# Reading the interface with an ASCH domain

A tryptophan in a surface loop marks this site on an ASCH domain-containing protein from Alphaproteobacteria. A 68-residue minibinder meets it with strands, a helix and a loop. All structures and effects on binding here are computed, not measured.

Target: MLTIDMLRTAPALSIRQPWAELLISGRKDIEVRAWTDRYRGPLWIHTGTKIDDLASSRFGQGTLFTGGLIGIAELYDIRLLTRHLFHAWHSRHLDFSPFPFDKELYGWIFSKMVRLEQPCSAKGALGLYKPDLSNVPPNALEELLREWR

Starting binder: MDRLFEAEDLAEALAIAREHGSISTEEQRELLAAEAADFPDYEIVDIDGNVYAVNGDGRYYIMVEVEE

Predicted complex (target, then binder):
């Protein structure tokens, strides 16, 4: 069961728009990265200041929030993506890049996503990091927990 | 398995690099540059055959290969 304490201690992952929006809206549930981690559980979804314009046009995205936290997602598993899985799970990750021959890719698999009613400005960082939650009001955390259930 | 580690300073970063197997410096640079592209306060540096990303707070990031 997700708690306020778990939200306050959960790490964050920064994802460029529109990929963050595609994830939090449920249009994608796999994020592709060239690195893995042992963490599983609730993960704050942060988006940086840059937008992938080609992807935004491809997926019909209008105005997007940038530079902060947009919600929380349950990181269920991380799997090494073979060529077969990368192709078979295209509808889940939505990455149109060719499968690489010279590096390993990992699918970060999310099982549930809940949007913050109001996105909150926050600085991002590389990797899994502890987010600055100072702009997230306490009632927003309570609302996230209510919607998570 | 390739992991991205955070270190609080250079000494910790060097210890991580010594502890784990390395991917090539070219691969480290490519991966770190891609991860850091959205963050203007990161600098990519080469130290003793390993590539790191360093942020404005002085934290270091390195990609290494780890055993399962």
């Amino acid at each position: 069961m997700l708690t306020i304490d778990m939200l306050r201690t959960a790490p964050a992952l920064s994802i460029r728009q529109p990929w963050a929006e595609l994830l939090i809206s449920g249009r994608k549930d796999i994020e592709v990265r060239a690195w893995t981690d042992r963490y599983r559980g609730p993960l704050w979804i942060h988006t940086g200041t840059k937008i992938d314009d080609l992807a935004s046009s491809r997926f019909g995205q209008g105005t997007l929030f940038t530079g902060g936290l947009i919600g929380i997602a349950e990181l269920y598993d991380i799997r090494l993506l073979t060529r077969h899985l990368f192709h078979a799970w295209h509808s889940r990750h939505l990455d149109f890049s060719p499968f690489p021959f010279d590096k390993e890719l990992y699918g970060w698999i999310f099982s549930k996503m809940v949007r913050l009613e109001q996105p909150c400005s926050a600085k991002g960082a590389l990797g899994l990091y502890k987010p600055d939650l100072s702009n997230v009001p306490p009632n927003a955390l309570e609302e996230l927990l209510r919607e998570w259930r | 398995m390739d992991r991205l580690f955070e270190a609080e300073d250079l000494a910790e970063a060097l210890a991580i690099a010594r502890e784990h197997g390395s991917i090539s410096t070219e691969e480290q640079r490519e991966l770190l540059a891609a991860e850091a592209a959205d963050f203007p306060d990161y600098e990519i540096v080469d130290i003793d055959g390993n590539v790191y990303a360093v942020n404005g707070d002085g934290r270091y990031y390195i990609m290494v290969e780890v055993e399962e």

Each mutant is compared with the parent, the best design so far. Mutated residues are the binder's, and the partners they touch are the target's.

## Around the target's W35 and L126

Q: Binder E35 forms a salt bridge with R33, hydrogen-bonds to W35 and touches L126, while F39 rests against S14 and G124 through L126. What does E35S+F39V do?

A: It comes out far behind in the prediction, with no reliable placement on the target. Both shorter side chains probably fall short of their partners.

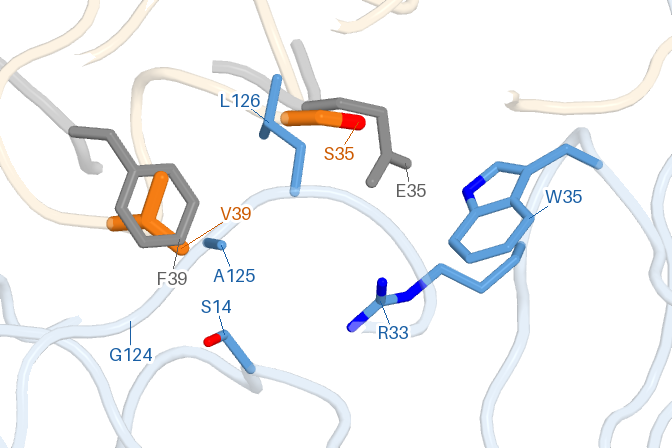
E35S+F39V near target R33, W35 and L126, with old side chains gray, new ones orange and target residues blue. Each close-up shows one of several predicted models, with close polar atoms joined by dashes; the description keeps to bonds found in a majority of the models.

Q: On the binder's strands, M1 touches T36 and M63 touches W35. How does M1N+M63Y fare?

A: The predicted effect is strongly negative, and the pose is uncertain. Either the polar asparagine or the bulky tyrosine could be responsible.

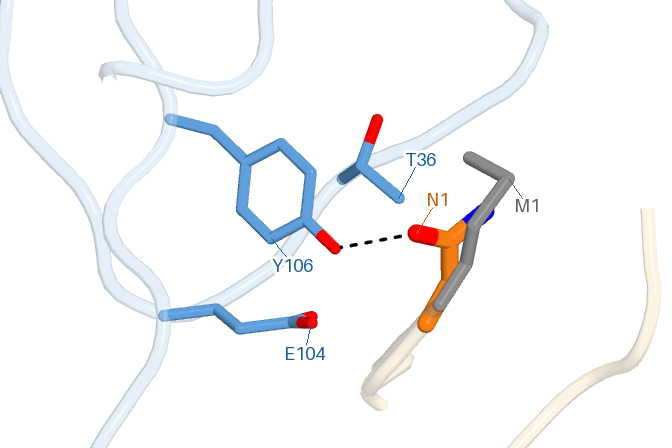
M1N beside target T36, E104 and Y106.

Q: In the binder's loop, D41 pairs with K123, and Y42 lies against L126 and hydrogen-bonds to its backbone. What about D41G+Y42R?

A: It scores far below the parent and finds no dependable pose. Trading an acid for a base near a lysine may be costly, as may losing the ring.

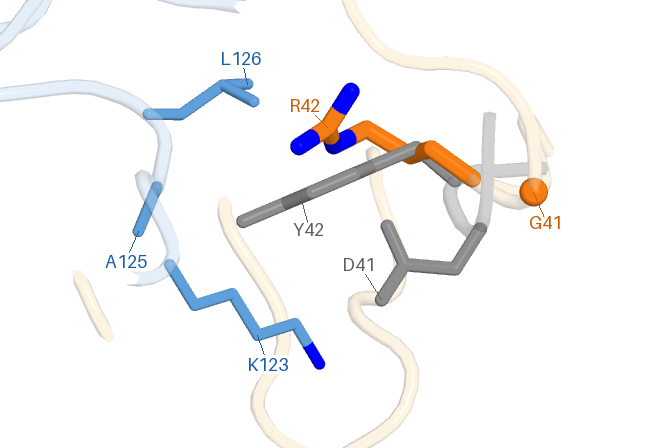
D41G+Y42R, overlaid on the parent's pose, near target K123 and L126.

Q: Binder E35 holds R33 and W35, and F39 covers the stretch around A125. What follows from E35T+F39H?

A: The pair is computed to be very unfavorable, leaving the binder's position unclear. Threonine cannot supply glutamate's charge, though histidine's share is unknown.

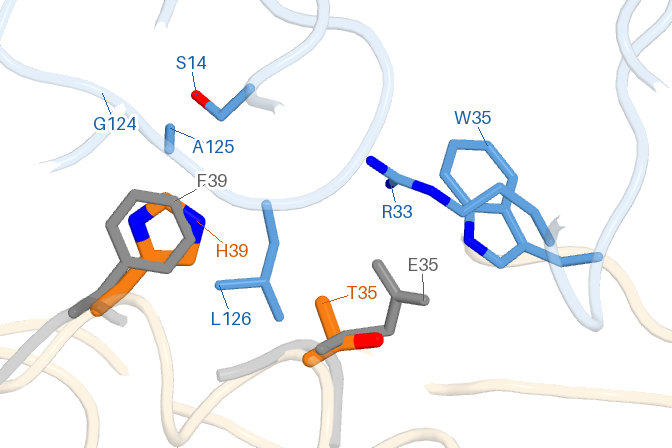
E35T+F39H, overlaid on the parent's pose, near target S14, R33 and W35.

Q: D41 has its salt bridge to K123, and strand residue Y61 touches L126. How does D41E+Y61F compare?

A: It comes out behind in the prediction. F61 still touches L126, but E41 loses the bridge and only grazes G124, suggesting that length matters as well as charge.

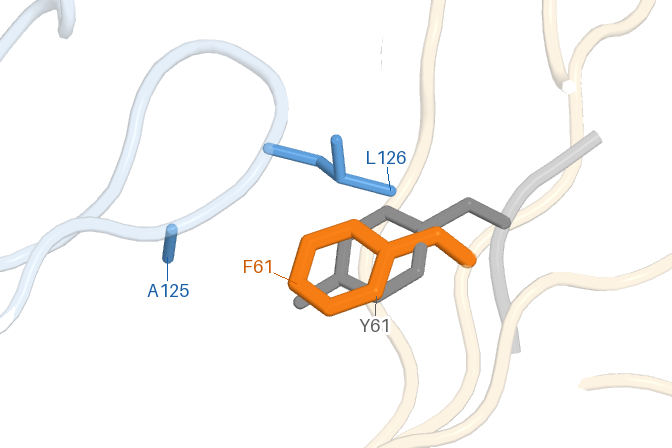
Y61F near target A125 and L126.

Q: Binder E35 and Y61 both touch L126, and E35 also engages R33 and W35. What happens with E35G+Y61I?

A: The predicted effect is heavily negative, with no trustworthy pose. Glycine removes the side chain and may loosen the helix. Every E35 replacement has fared badly, though always alongside another mutation.

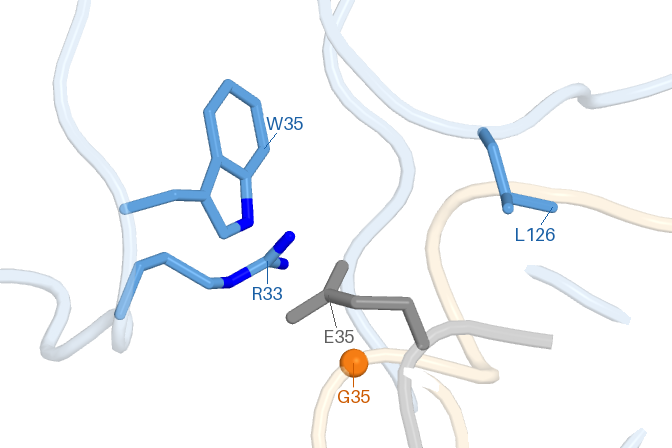
E35G, overlaid on the parent's pose, near target R33, W35 and L126.

Q: Y61 leans on L126, and M63 on W35. Where does Y61Q+M63I land?

A: It scores about level with the parent, which is kept. Q61 touches L126 and hydrogen-bonds to its backbone, while I63 loses W35 and binder R3 stops leaning on T36. Gain and loss may cancel.

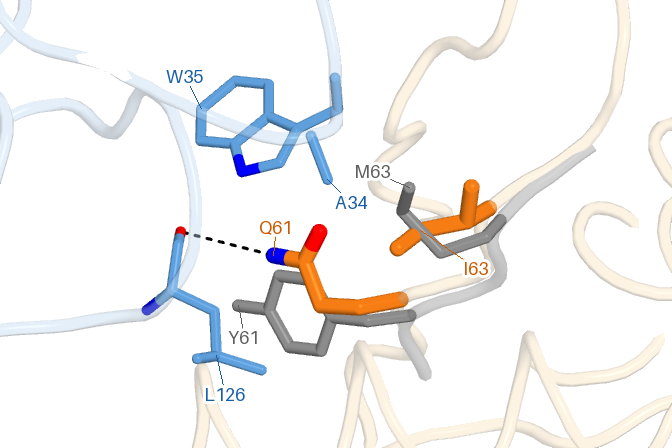
Y61Q+M63I near target W35 and L126.

Q: The backbone of helix residue A37 hydrogen-bonds to K50, and Y42 holds L126. What does A37R+Y42G bring?

A: It comes out far behind in the prediction, without a credible pose. Arginine near target R16 and K50 may be repelled, and glycine offers L126 no side chain.

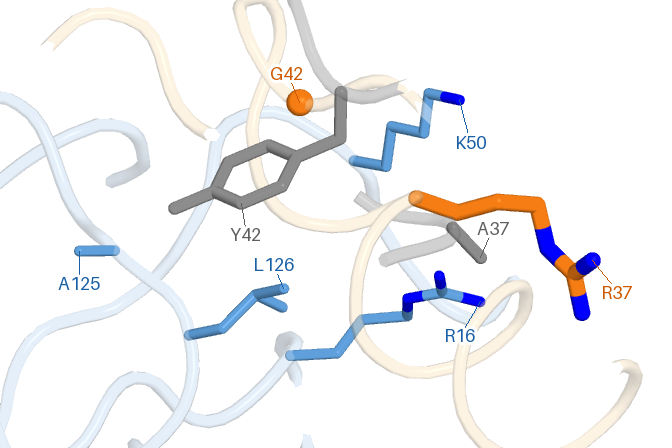
A37R+Y42G near target R16, K50 and L126.

## The strands and the loop

Q: D2 makes backbone hydrogen bonds with T36 and Y106 and sits near acidic E104. D46 has no lasting contact. What is the effect of D2T+D46E?

A: It scores far above the parent and replaces it. T2 keeps those bonds, and E46 stays off the interface. Relief of repulsion is the likely reason, since threonine is uncharged and suits strands, although binder E65 now lies near E104.

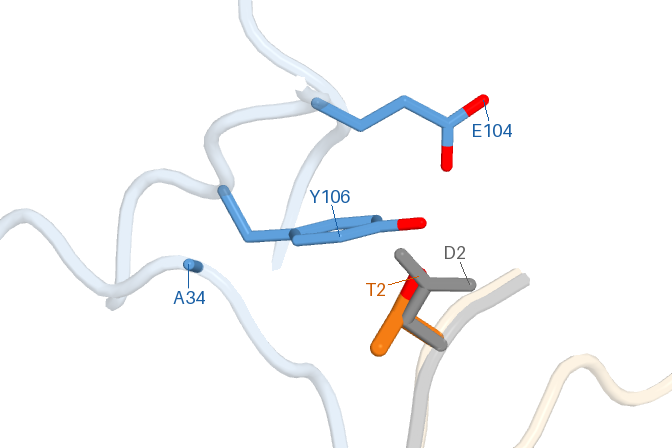
D2T near target E104 and Y106.

Q: F39 rests against S14 and G124 through L126, and D41 pairs with K123. How does F39Y+D41V do?

A: It is computed to be strongly unfavorable. Y39 hydrogen-bonds to S14 but leaves A125 and L126, and binder E35 also loses L126. V41 makes no lasting contact, and binder E30 loses its bridge to K103. These losses probably outweigh the new bond.

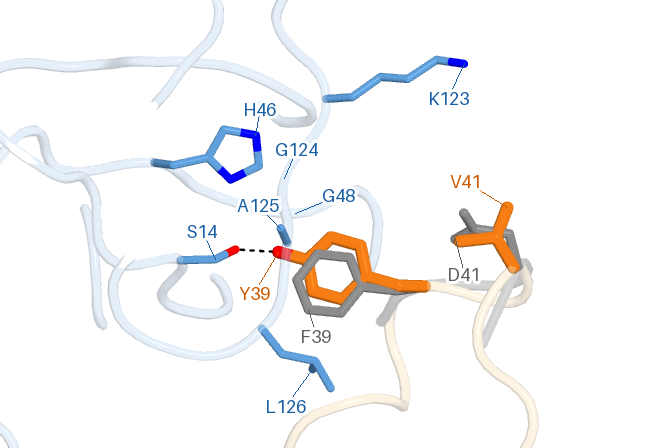
F39Y+D41V near target S14, K123 and L126.

Q: M63 touches W35, and E65, on the same strand, faces the like charge of E104. What comes of M63A+E65R?

A: The predicted effect is positive, making this the new parent. R65 forms a salt bridge with E104, plausibly turning repulsion into attraction. A63 gives up W35, but binder L31 now touches it.

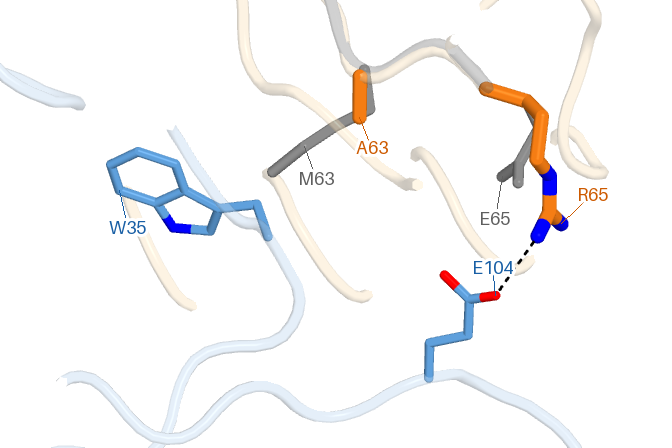
M63A+E65R near target W35 and E104.

## The helix and its neighbors

Q: In the helix, A36 touches L126 and the backbone of A37 bonds to K50. What does A36Q+A37V change?

A: It scores below the parent. Q36 merely brushes L126, V37 only skims R16 and K50, and binder D38 loses contact with K50. Larger side chains may keep the helix from settling close.

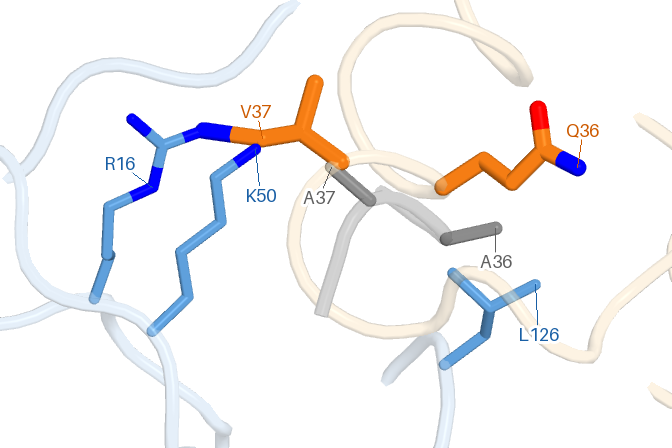
A36Q+A37V near target R16, K50 and L126.

Q: T2 now hydrogen-bonds to E104 as well as T36 and Y106, and L4 touches W35. How about T2Y+L4V?

A: The mutant comes out far behind in the prediction. Both new residues touch W35, but Y2 keeps only the bond to T36, and binder D38 loses K50. The ring seems a poor exchange for threonine's hydrogen bonds.

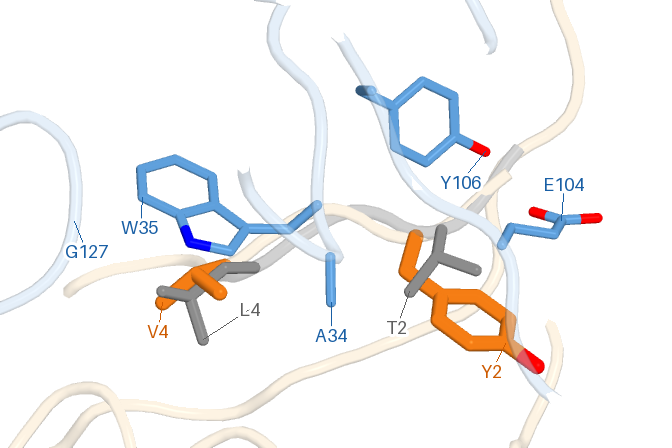
T2Y+L4V near target W35, E104 and Y106.

Q: R3 touches T36 and pairs with D37, while F39 covers G124 through L126. What results from R3Q+F39Y?

A: The predicted effect is negative. Y39 keeps those contacts and bonds to S14, and binder E27 reaches K103. Q3 retains T36 but loses the salt bridge, a plausible cost.

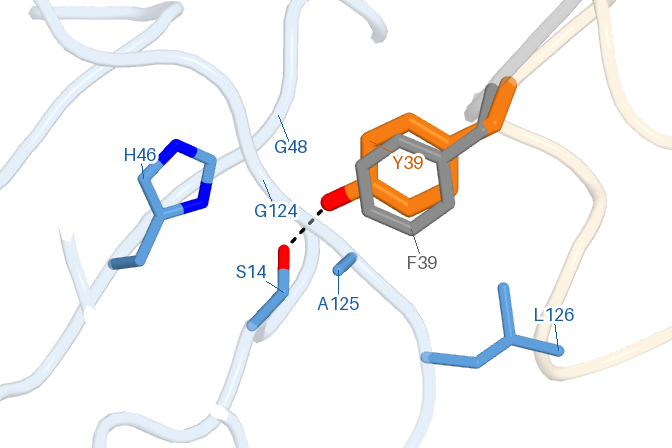
F39Y near target S14, G124 and L126.

Q: F39 lies along G124 through L126, and loop residue D57 has no lasting contact. How does F39H+D57E compare?

A: It comes out ahead in the prediction and becomes the parent. H39 bonds to S14 and touches G124 and L126, while E57 stays clear. Binder T2, R3 and E27 gain contacts, but A37 loses its bond to K50 and D38 its bridge to R16. Tyrosine also reached S14, so histidine's smaller ring may matter. Its earlier setback may reflect the accompanying E35T.

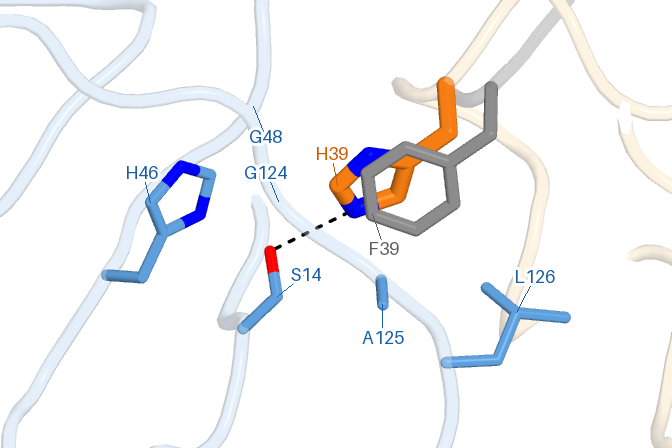
F39H near target S14, G124 and L126.

Q: Helix residue E30 pairs with K103, and A36 touches L126. What does E30D+A36H do?

A: It scores far below the parent. Both new residues only graze their partners, and binder A37 leaves R16. Binder D38 regains its R16 bridge but loses hydrogen bonds to G48 and T49. Aspartate is probably too short, and histidine too bulky.

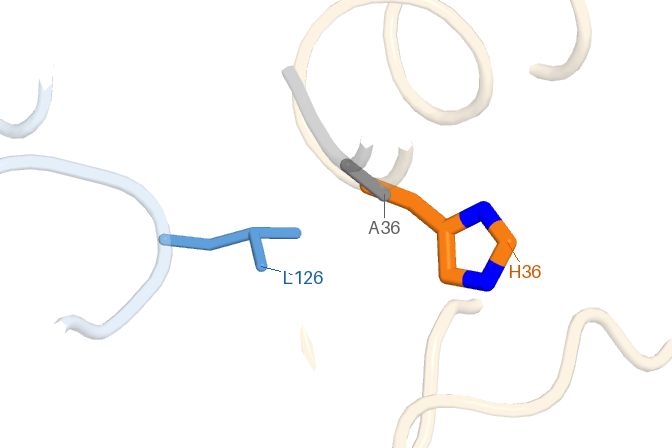
A36H beside target L126.

## The whole interface

The best design carries D2T+F39H+D46E+D57E+M63A+E65R. It scores far above the start, with a confidently predicted interface.

Final binder: MTRLFEAEDLAEALAIAREHGSISTEEQRELLAAEAADHPDYEIVEIDGNVYAVNGEGRYYIAVRVEE

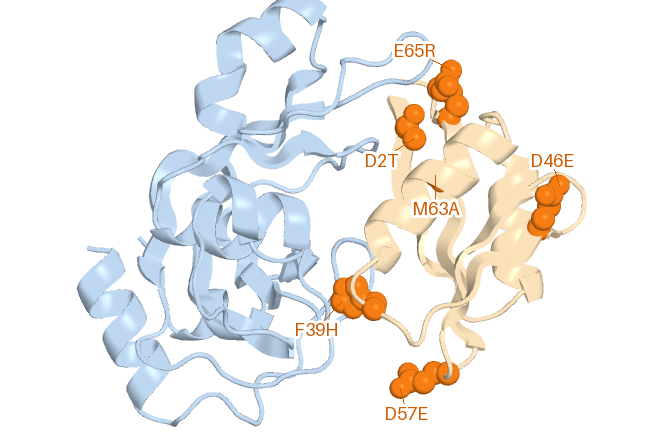
The final complex, with the target pale blue, the binder pale orange and mutated side chains as orange spheres.

Mutations came in pairs, so individual roles remain inferences. The predictions favor a first strand bonded to target T36, with small, uncharged T2 near E104 and R3 reaching D37. Binder L4 and L31 cover target W35. Arginine at binder position 65 is favored, although its bridge to E104 is not evident in the final model.

Binder E30, E35 and D41 supply acids of suitable length for target K103, R33 and K123. Around target L126, the predictions favor small A36, aromatic Y42 and a compact ring at 39 that can reach S14. Binder positions 61 and 63 appear more tolerant.

They disfavor acids facing target E104, bulk at binder positions 2, 36 and 37, and changes that give up the salt bridges to R33, D37, K103 or K123.